Engineer: An aspartate on a helix stands out at this site on the bacterial YecR-like lipoprotein. The target sequence is MRFSRTFLGLFSVLLLAACATPTTMSATGGSKADGIVEMSYEYGEFQQPVIDPEQGMASAIQRCKAWDYKKAEPFDGGVATCIIPGGLGGCARMRQTISYQCIN

The starting nanobody is QVQLVESGGGLVQTGDSLRLSCAASGRTFSDYAMGWFRQAPGKERELVAAITASGKYTYYADFAKGRFTISRDNAKNMLYLRMSSLKPEDTAVYYCAATPGGPRGLREEYYDYWGQGTQVTVSS

In silico complex, binder last:
């Protein structure tokens, strides 16, 4: 009995760790006229995306440099959109999009 | 450059709606990103909402989300702030501000041109 409860506890912790998913942000849109770069990532209903904020910022800066800006900063806190409806929670796959403002 | 004049402020009751306007004159309005700021007595001026030059991207401070709407009409050189469900803590001088096509961040120091402000007072 002690080993089965300990095994169940360890199994639950492993399941939580297996849900964490390293996720890379990629440029998915924007507006050169507005100086805005959109950076996005996607995750499923049972995934916890793990994002490197420095990777997202660095990618946004590279896009801004292609437009002759020097830097970028977040323009908004991000917008979540359900891209595949379903599942028990009503959304099987989410997309998070963060807008970055190009600056000099 | 650009001259900005706010209007539409006044005394209203808690729960009321009010639309602020900002008329822009001078150089091309459509080249400017715009923002609304407010300053309550004894507080620092704070961003309420921002909109990009094209109008495609908007930003709202947390206190404004769901209650306030920023918009622009580039044909009429007008910026608007529609405020609904007003509260006494929204009492402030509201400023229209503009930044040219260079830095377009959300920080107050990025805005080069400012209106004189319009007073909004919300009574309980």
């Amino acid at each position: 009995m002690r080993f089965s409860r300990t095994f169940l506890g360890l199994f639950s912790v492993l399941l939580l760790a297996a849900c964490a998913t390293p996720t890379t942000m990629s440029a998915t849109g924007g507006s050169k006229a507005d100086g805005i770069v959109e950076m996005s990532y996607e995750y499923g209903e049972f995934q916890q995306p793990v994002i490197d904020p420095e990777q997202g910022m660095a990618s946004a800066i590279q896009r801004c440099k292609a437009w002759d800006y020097k830097k970028a900063e977040p323009f908004d806190g991000g917008v979540a959109t359900c891209i595949i409806p379903g599942g028990l929670g009503g959304c099987a796959r989410m997309r998070q999009t963060i807008s970055y403002q190009c600056i000099n | 450059q650009v001259q900005l004049v706010e209007s539409g402020g006044g005394l209203v009751q808690t729960g009321d709606s009010l639309r602020l306007s900002c008329a822009a004159s001078g150089r091309t309005f459509s080249d400017y990103a715009m923002g609304w700021f407010r300053q309550a007595p004894g507080k620092e001026r704070e961003l309420v909402a921002a909109i990009t030059a094209s109008g495609k991207y908007t930003y709202y401070a947390d206190f404004a989300k769901g209650r306030f709407t920023i918009s622009r009409d580039n044909a009429k050189n007008m910026l608007y702030l529609r405020m609904s469900s007003l509260k006494p803590e929204d009492t402030a001088v509201y400023y229209c501000a503009a930044t040219p096509g260079g830095p377009r961040g959300l920080r107050e120091e990025y805005y080069d041109y400012w209106g004189q402000g319009t007073q909004v007072t919300v009574s309980s």

What holds them together?

Analyst: Structures and binding effects here are all predictions and may be mistaken. Numbering is sequential along each chain, with no antibody scheme. The binder's CDR2 loop meets that aspartate, Asp34, and the target's Ile36, Glu38 and Phe75. CDR3 reaches target Phe75 and Glu73.

Engineer: Take serine in place of the binder's Ala53 and arginine in place of Tyr57, both in CDR2. Ala53's backbone hydrogen-bonds to target Asp34. Tyr57 lies against target Asp34, Ile36, Glu38 and Phe75, hydrogen-bonding to Glu38. Would this variant bind less well?

Analyst: Yes, far less well in the prediction, with no reliable pose. Arginine could pair with an acid, but may be a poor substitute for the ring's broad face.

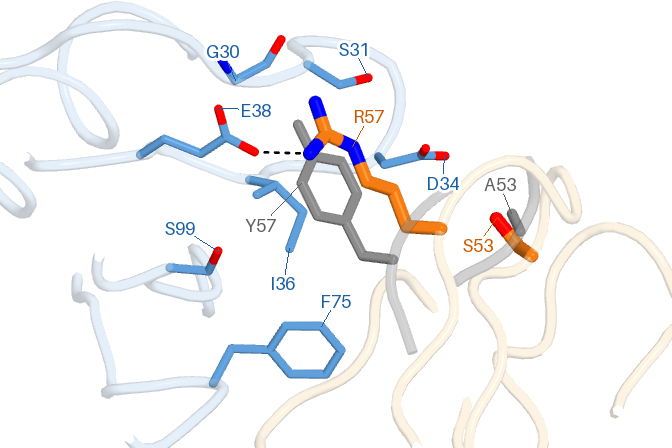
Serine at 53 and arginine at 57 near target Asp34, Glu38 and Phe75, with old side chains gray, new ones orange and target residues blue. Each close-up shows one of several predicted models, with close polar atoms joined by dashes; the text goes by what most predictions agree on, which may be fewer bonds.

Engineer: Do histidine in place of Thr52 and isoleucine in place of Tyr57 leave binding intact? Thr52 hydrogen-bonds to target Asp34 and nestles against it, Ile36 and Phe75.

Analyst: No, predicted binding is badly impaired, and placement is uncertain. Histidine may crowd that spot, while isoleucine cannot hydrogen-bond to Glu38.

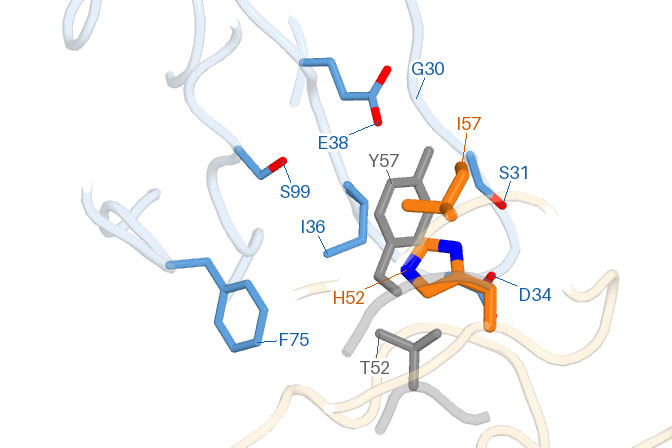
Histidine at 52 and isoleucine at 57, with target Asp34, Ile36 and Glu38.

Engineer: At those same contacts, does a variant with leucine in place of Thr52 and glycine in place of Tyr57 lose affinity?

Analyst: Yes, a large loss is predicted, without a dependable pose. Both hydroxyls and the ring disappear, probably stripping away bonds and packing together.

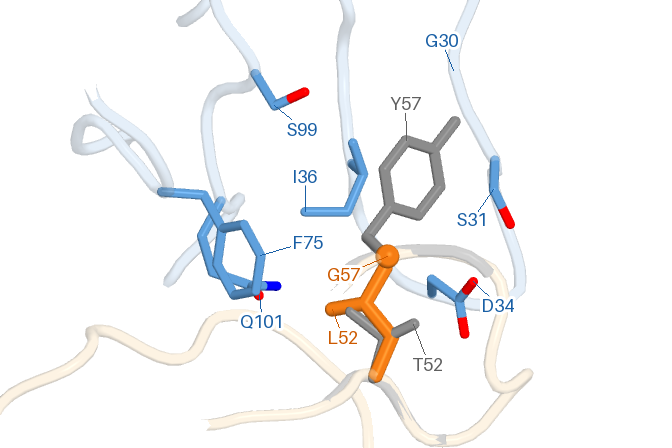
Leucine at 52 and glycine at 57, overlaid on the earlier pose by target Asp34 and Phe75.

Engineer: Suppose leucine in place of Ser54, arginine in place of Tyr57 and lysine in place of Arg104. Ser54 bonds to target Asp34 through backbone and side chain; Arg104, in CDR3, grazes target Gln101, Cys102 and Ile103. Which way would binding move?

Analyst: Sharply downward, most likely, and no convincing complex emerges. Leucine cannot donate serine's side-chain bond, though losing Tyr57 might suffice.

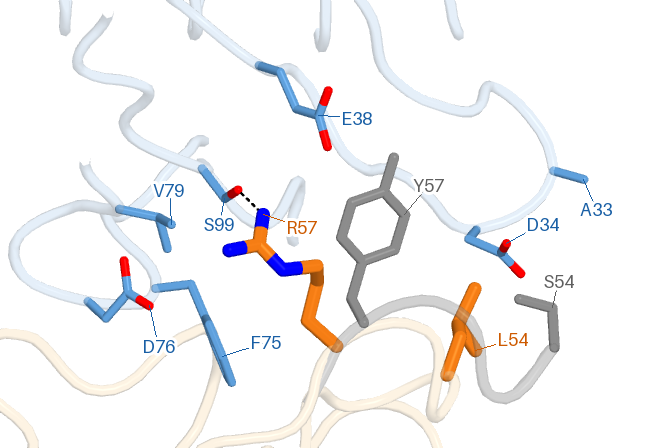
Leucine at 54 and arginine at 57, with target Asp34, Glu38 and Phe75.

Engineer: Gain, loss or no change from leucine in place of both Gly102 and Pro103? These CDR3 residues only brush target Tyr69 and Ile103, respectively.

Analyst: A large predicted loss, with no trustworthy pose. Such faint contacts don't explain it; glycine and proline may shape the loop.

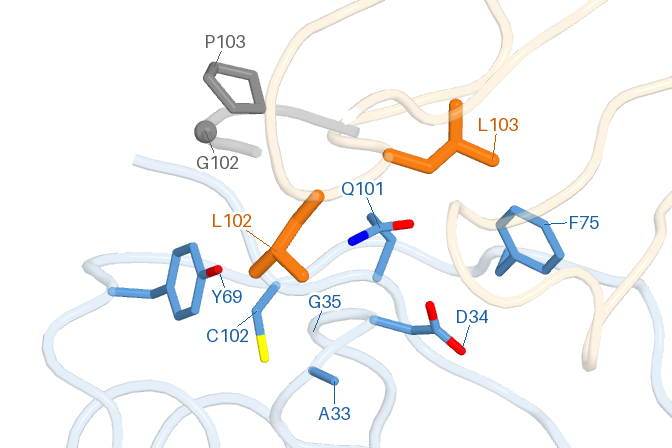
Leucines at 102 and 103, overlaid on the earlier pose near target Tyr69 and Gln101.

Engineer: Would threonine in place of Ser54, with arginine in place of Lys56, bind less well than the parent sequence, still our starting design? Ser54 bonds to target Asp34, while Lys56 skims it and target Gly30.

Analyst: No, it is predicted to bind better, and becomes the parent sequence. Thr54 keeps both bonds and adds packing against Asp34. Arg56 hydrogen-bonds to Gly30's backbone and forms a salt bridge with target Glu38. The binder's Pro103 also gains a backbone bond to target Gln101. Threonine's methyl and arginine's reach could each help.

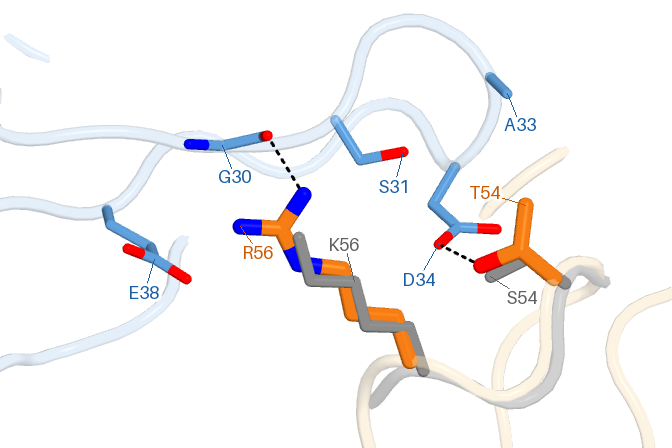
Threonine at 54 and arginine at 56, with target Gly30, Asp34 and Glu38.

Engineer: Do isoleucine in place of Thr52 and phenylalanine in place of Tyr57 leave binding intact? Both old residues retain their contacts, with Tyr57 now also against target Gly30 and Ser31.

Analyst: No, computed binding suffers heavily, and the pose is unresolved. Shapes stay similar but both hydroxyls go, suggesting that at least one of their bonds to Asp34 and Glu38 matters.

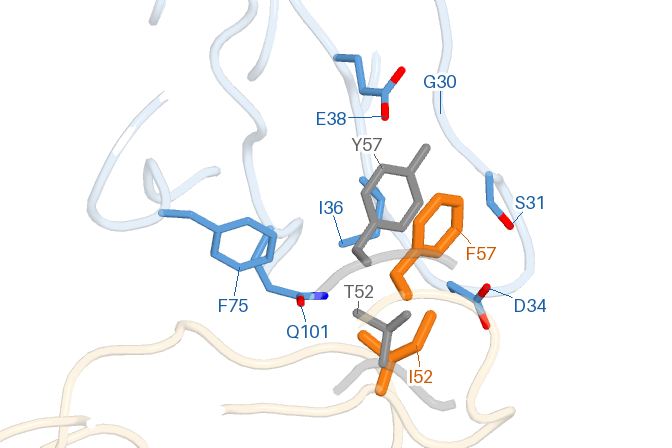
Isoleucine at 52 and phenylalanine at 57, with target Asp34, Glu38 and Phe75.

Engineer: Consider tryptophan in place of Ala53, threonine in place of Pro100 and lysine in place of Arg104. Ala53 has its backbone bond, Pro100 has no lasting contact, and Arg104 grazes target Gln101, Ile103 and Asn104. Is affinity lost?

Analyst: No, predicted affinity rises, and all three carry forward. Trp53 keeps the Asp34 bond and rests on target Ala33. Thr100 makes no stable contact, Lys104 remains peripheral, and Pro103's bond to target Gln101 goes. Covering Ala33 plausibly helps, but no replacement is isolated.

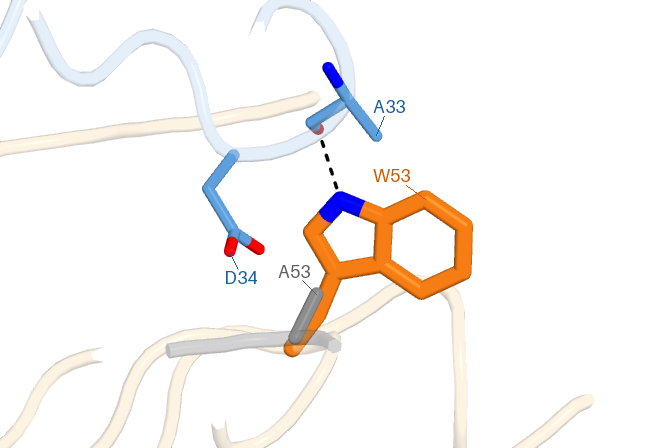
Tryptophan at 53 beside target Ala33 and Asp34.

Engineer: If the parent sequence acquires serine in place of Thr52 and aspartate in place of Glu109, where does binding go? Thr52 touches target Asp34, Ile36 and Phe75; Glu109 touches nothing consistently.

Analyst: Far downward, the prediction says. Ser52 holds Asp34 but loses Ile36 and Phe75, presumably for lack of a methyl. Asp109 makes no stable contact, yet the binder's Arg107 loses its salt bridge to target Glu73.

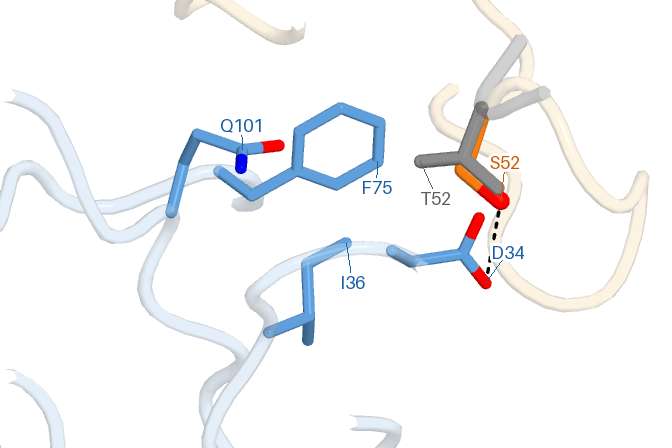
Serine at 52, with target Asp34, Ile36 and Phe75.

Engineer: Gain, loss or no change from tyrosine in place of Arg56, valine in place of Pro103 and threonine in place of Lys104? Arg56 bonds to target Gly30, Pro103 now sits against target Asp34, Gly35 and Tyr69, and Lys104 brushes target Gln101 and Ile103.

Analyst: A large computed loss. Thr104 gains bonds to Gln101 and packing on target Phe75, but Tyr56 and Val103 make only glancing contacts. Thr52 loses target Ile36 and Phe75, and Trp53 its Asp34 bond. The loosened CDR2 apparently outweighs the additions.

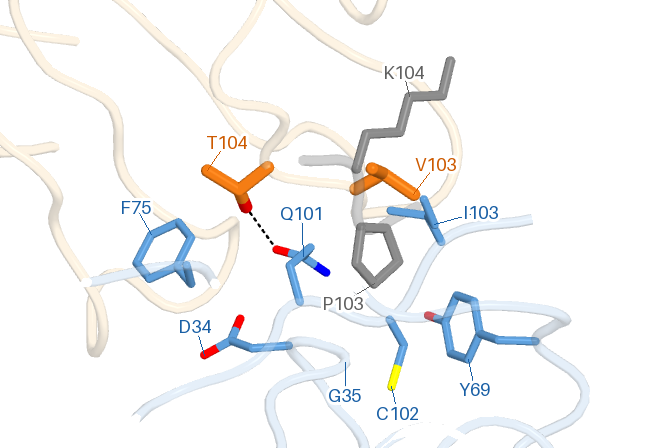
Valine at 103 and threonine at 104, with target Tyr69, Phe75 and Gln101.

Engineer: Would serine in place of Thr52, with arginine in place of Pro103, bind less well? Both old residues touch target Asp34, along with the neighbors already described.

Analyst: Yes, less well, as modelled. Ser52 again loses target Ile36 and Phe75, and Arg103 finds no steady partner. The binder's Gly102 gains a backbone-to-backbone bond with target Asn104, and Lys104 meets target Gln101, seemingly too little compensation.

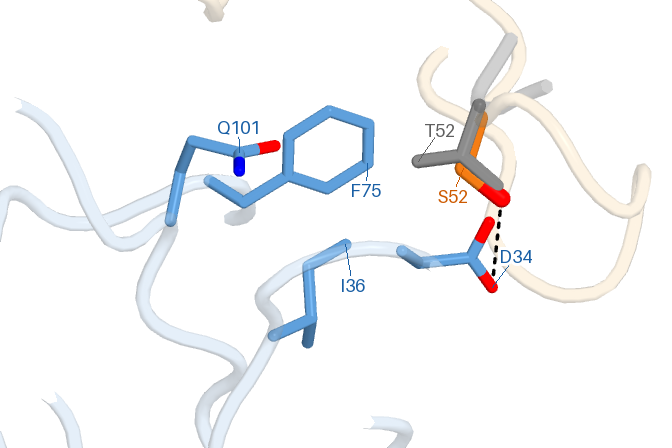
Serine at 52 beside target Asp34, Ile36 and Phe75.

Engineer: Do glutamine in place of Pro103, proline in place of Gly105 and glutamine in place of Tyr110 leave binding intact? Pro103 sits as before, Gly105 skims target Glu73, Gln101 and Ile103, and Tyr110 leans on and hydrogen-bonds to Glu73.

Analyst: No, binding is predicted to weaken. Gln103 makes only faint contact, while Pro105 settles against target Phe75 and Gln101. Gly102 bonds to target Asn104, and Lys104 meets target Glu73 and Ile103. But Gln110 lets go of Glu73, which may be the greater cost.

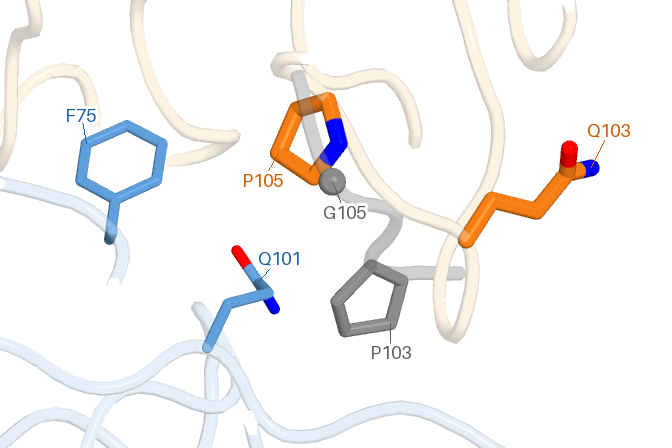
Glutamine at 103 and proline at 105 with target Phe75 and Gln101, the old binder overlaid on the new pose.

Engineer: Is affinity lost with serine in place of Thr99, which has no regular contact, and arginine in place of Pro103, which rests on target Asp34, Gly35 and Tyr69?

Analyst: No, a gain is predicted, making this the parent sequence. Neither new side chain holds the target, but Gly102 again bonds to target Asn104 and Lys104 meets target Gln101. The benefit may come through loop shape. It also points to Ser52 as the liability in the earlier Arg103 variant.

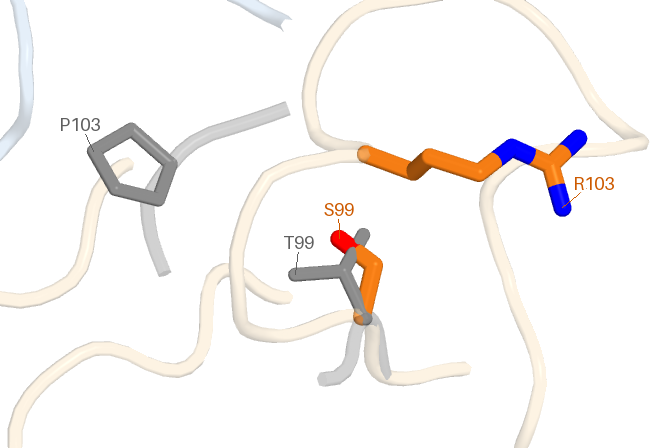
Serine at 99 and arginine at 103, the old binder overlaid on the new pose, with no target residue close enough to draw.

Engineer: Imagine serine in place of Thr54, isoleucine in place of Tyr59 and serine in place of Gly105. Thr54 grips target Asp34, Tyr59 lies on target Phe75, and Gly105 brushes Phe75 and target Gln101. Which way does binding move?

Analyst: Steeply downward, most likely. Ser54 keeps its bonds but loses packing, Ile59 contacts target Phe75 and Asp76, and Ser105 grazes Gln101. Gly102 releases target Asn104 and Tyr110 releases target Glu73, so CDR3 may have shifted.

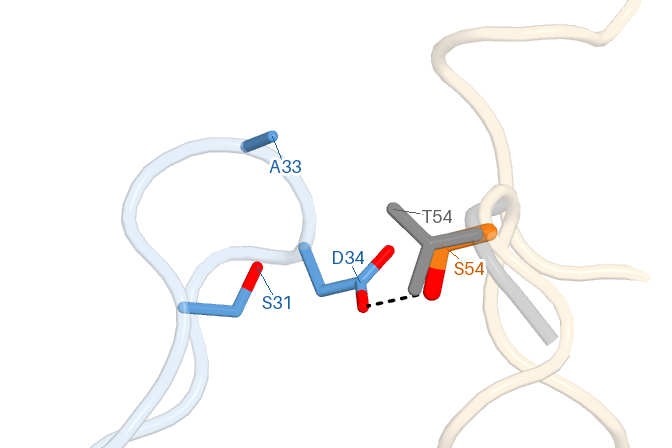
Serine at 54, with target Ser31, Ala33 and Asp34.

Engineer: Gain, loss or no change from phenylalanine in place of Asp31, arginine in place of Thr54 and isoleucine in place of Arg107? Asp31, in CDR1, skims target Ala33; Thr54 holds target Asp34; Arg107 pairs with target Glu73.

Analyst: A large predicted loss, with no credible pose. Arginine may be too long for threonine's close fit, and isoleucine cannot form a salt bridge.

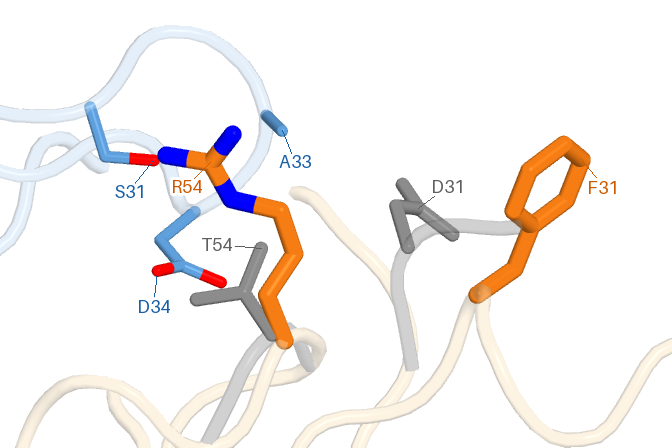
Phenylalanine at 31 and arginine at 54, overlaid on the earlier pose by target Ala33 and Asp34.

Engineer: Would proline in place of Ala50, with lysine in place of Arg107, bind less well? Ala50 grazes target Phe75, and Arg107 both packs against and pairs with target Glu73.

Analyst: No, about as well in the prediction, so the parent sequence stays. Pro50 presses on Phe75, and Tyr59 adds target Asp76. Lys107 loses the packing but keeps the salt bridge, suggesting that charge is what counts there.

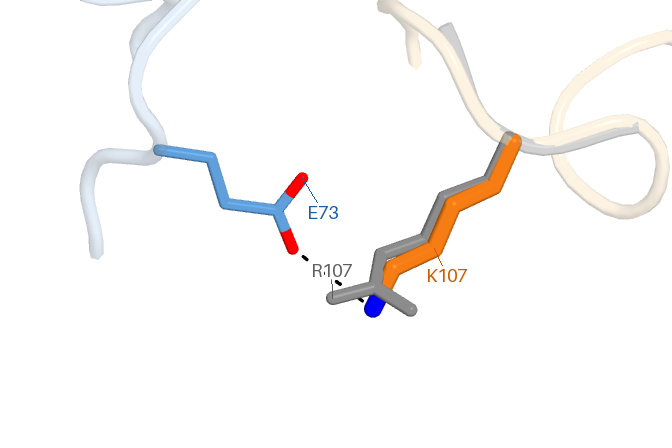
Lysine at 107 beside target Glu73.

Engineer: Which design comes out best overall?

Analyst: The one carrying Trp53, Thr54, Arg56, Ser99, Thr100, Arg103 and Lys104. It is predicted to bind far better than the start, with a confidently modelled interface. Its sequence is QVQLVESGGGLVQTGDSLRLSCAASGRTFSDYAMGWFRQAPGKERELVAAITWTGRYTYYADFAKGRFTISRDNAKNMLYLRMSSLKPEDTAVYYCAASTGGRKGLREEYYDYWGQGTQVTVSS

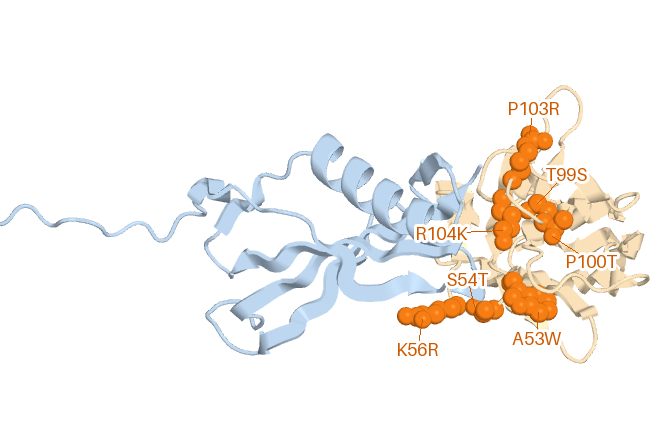
The final complex, target pale blue and binder pale orange, with side chains that differ from the start as orange spheres.

Engineer: What does this target want from a binder?

Analyst: The predictions favor a CDR2 fitted around target Asp34: threonines at 52 and 54 offering both hydroxyl and methyl, with a backbone bond from 53, where tryptophan fits. Tyr57 covers target Ile36 and Phe75 and joins Arg56 in holding target Glu38, while Tyr59 and Leu106 also rest on Phe75. Target Glu73 suits a positive charge at 107 and tyrosine at 110, and Gly102 supplies a backbone bond to target Asn104.

Though these replacements all come in combinations, the predictions argue against changing Thr52 or Tyr57, putting bulk at 54, or buying new CDR3 contacts at the expense of those with Asp34 and Glu73.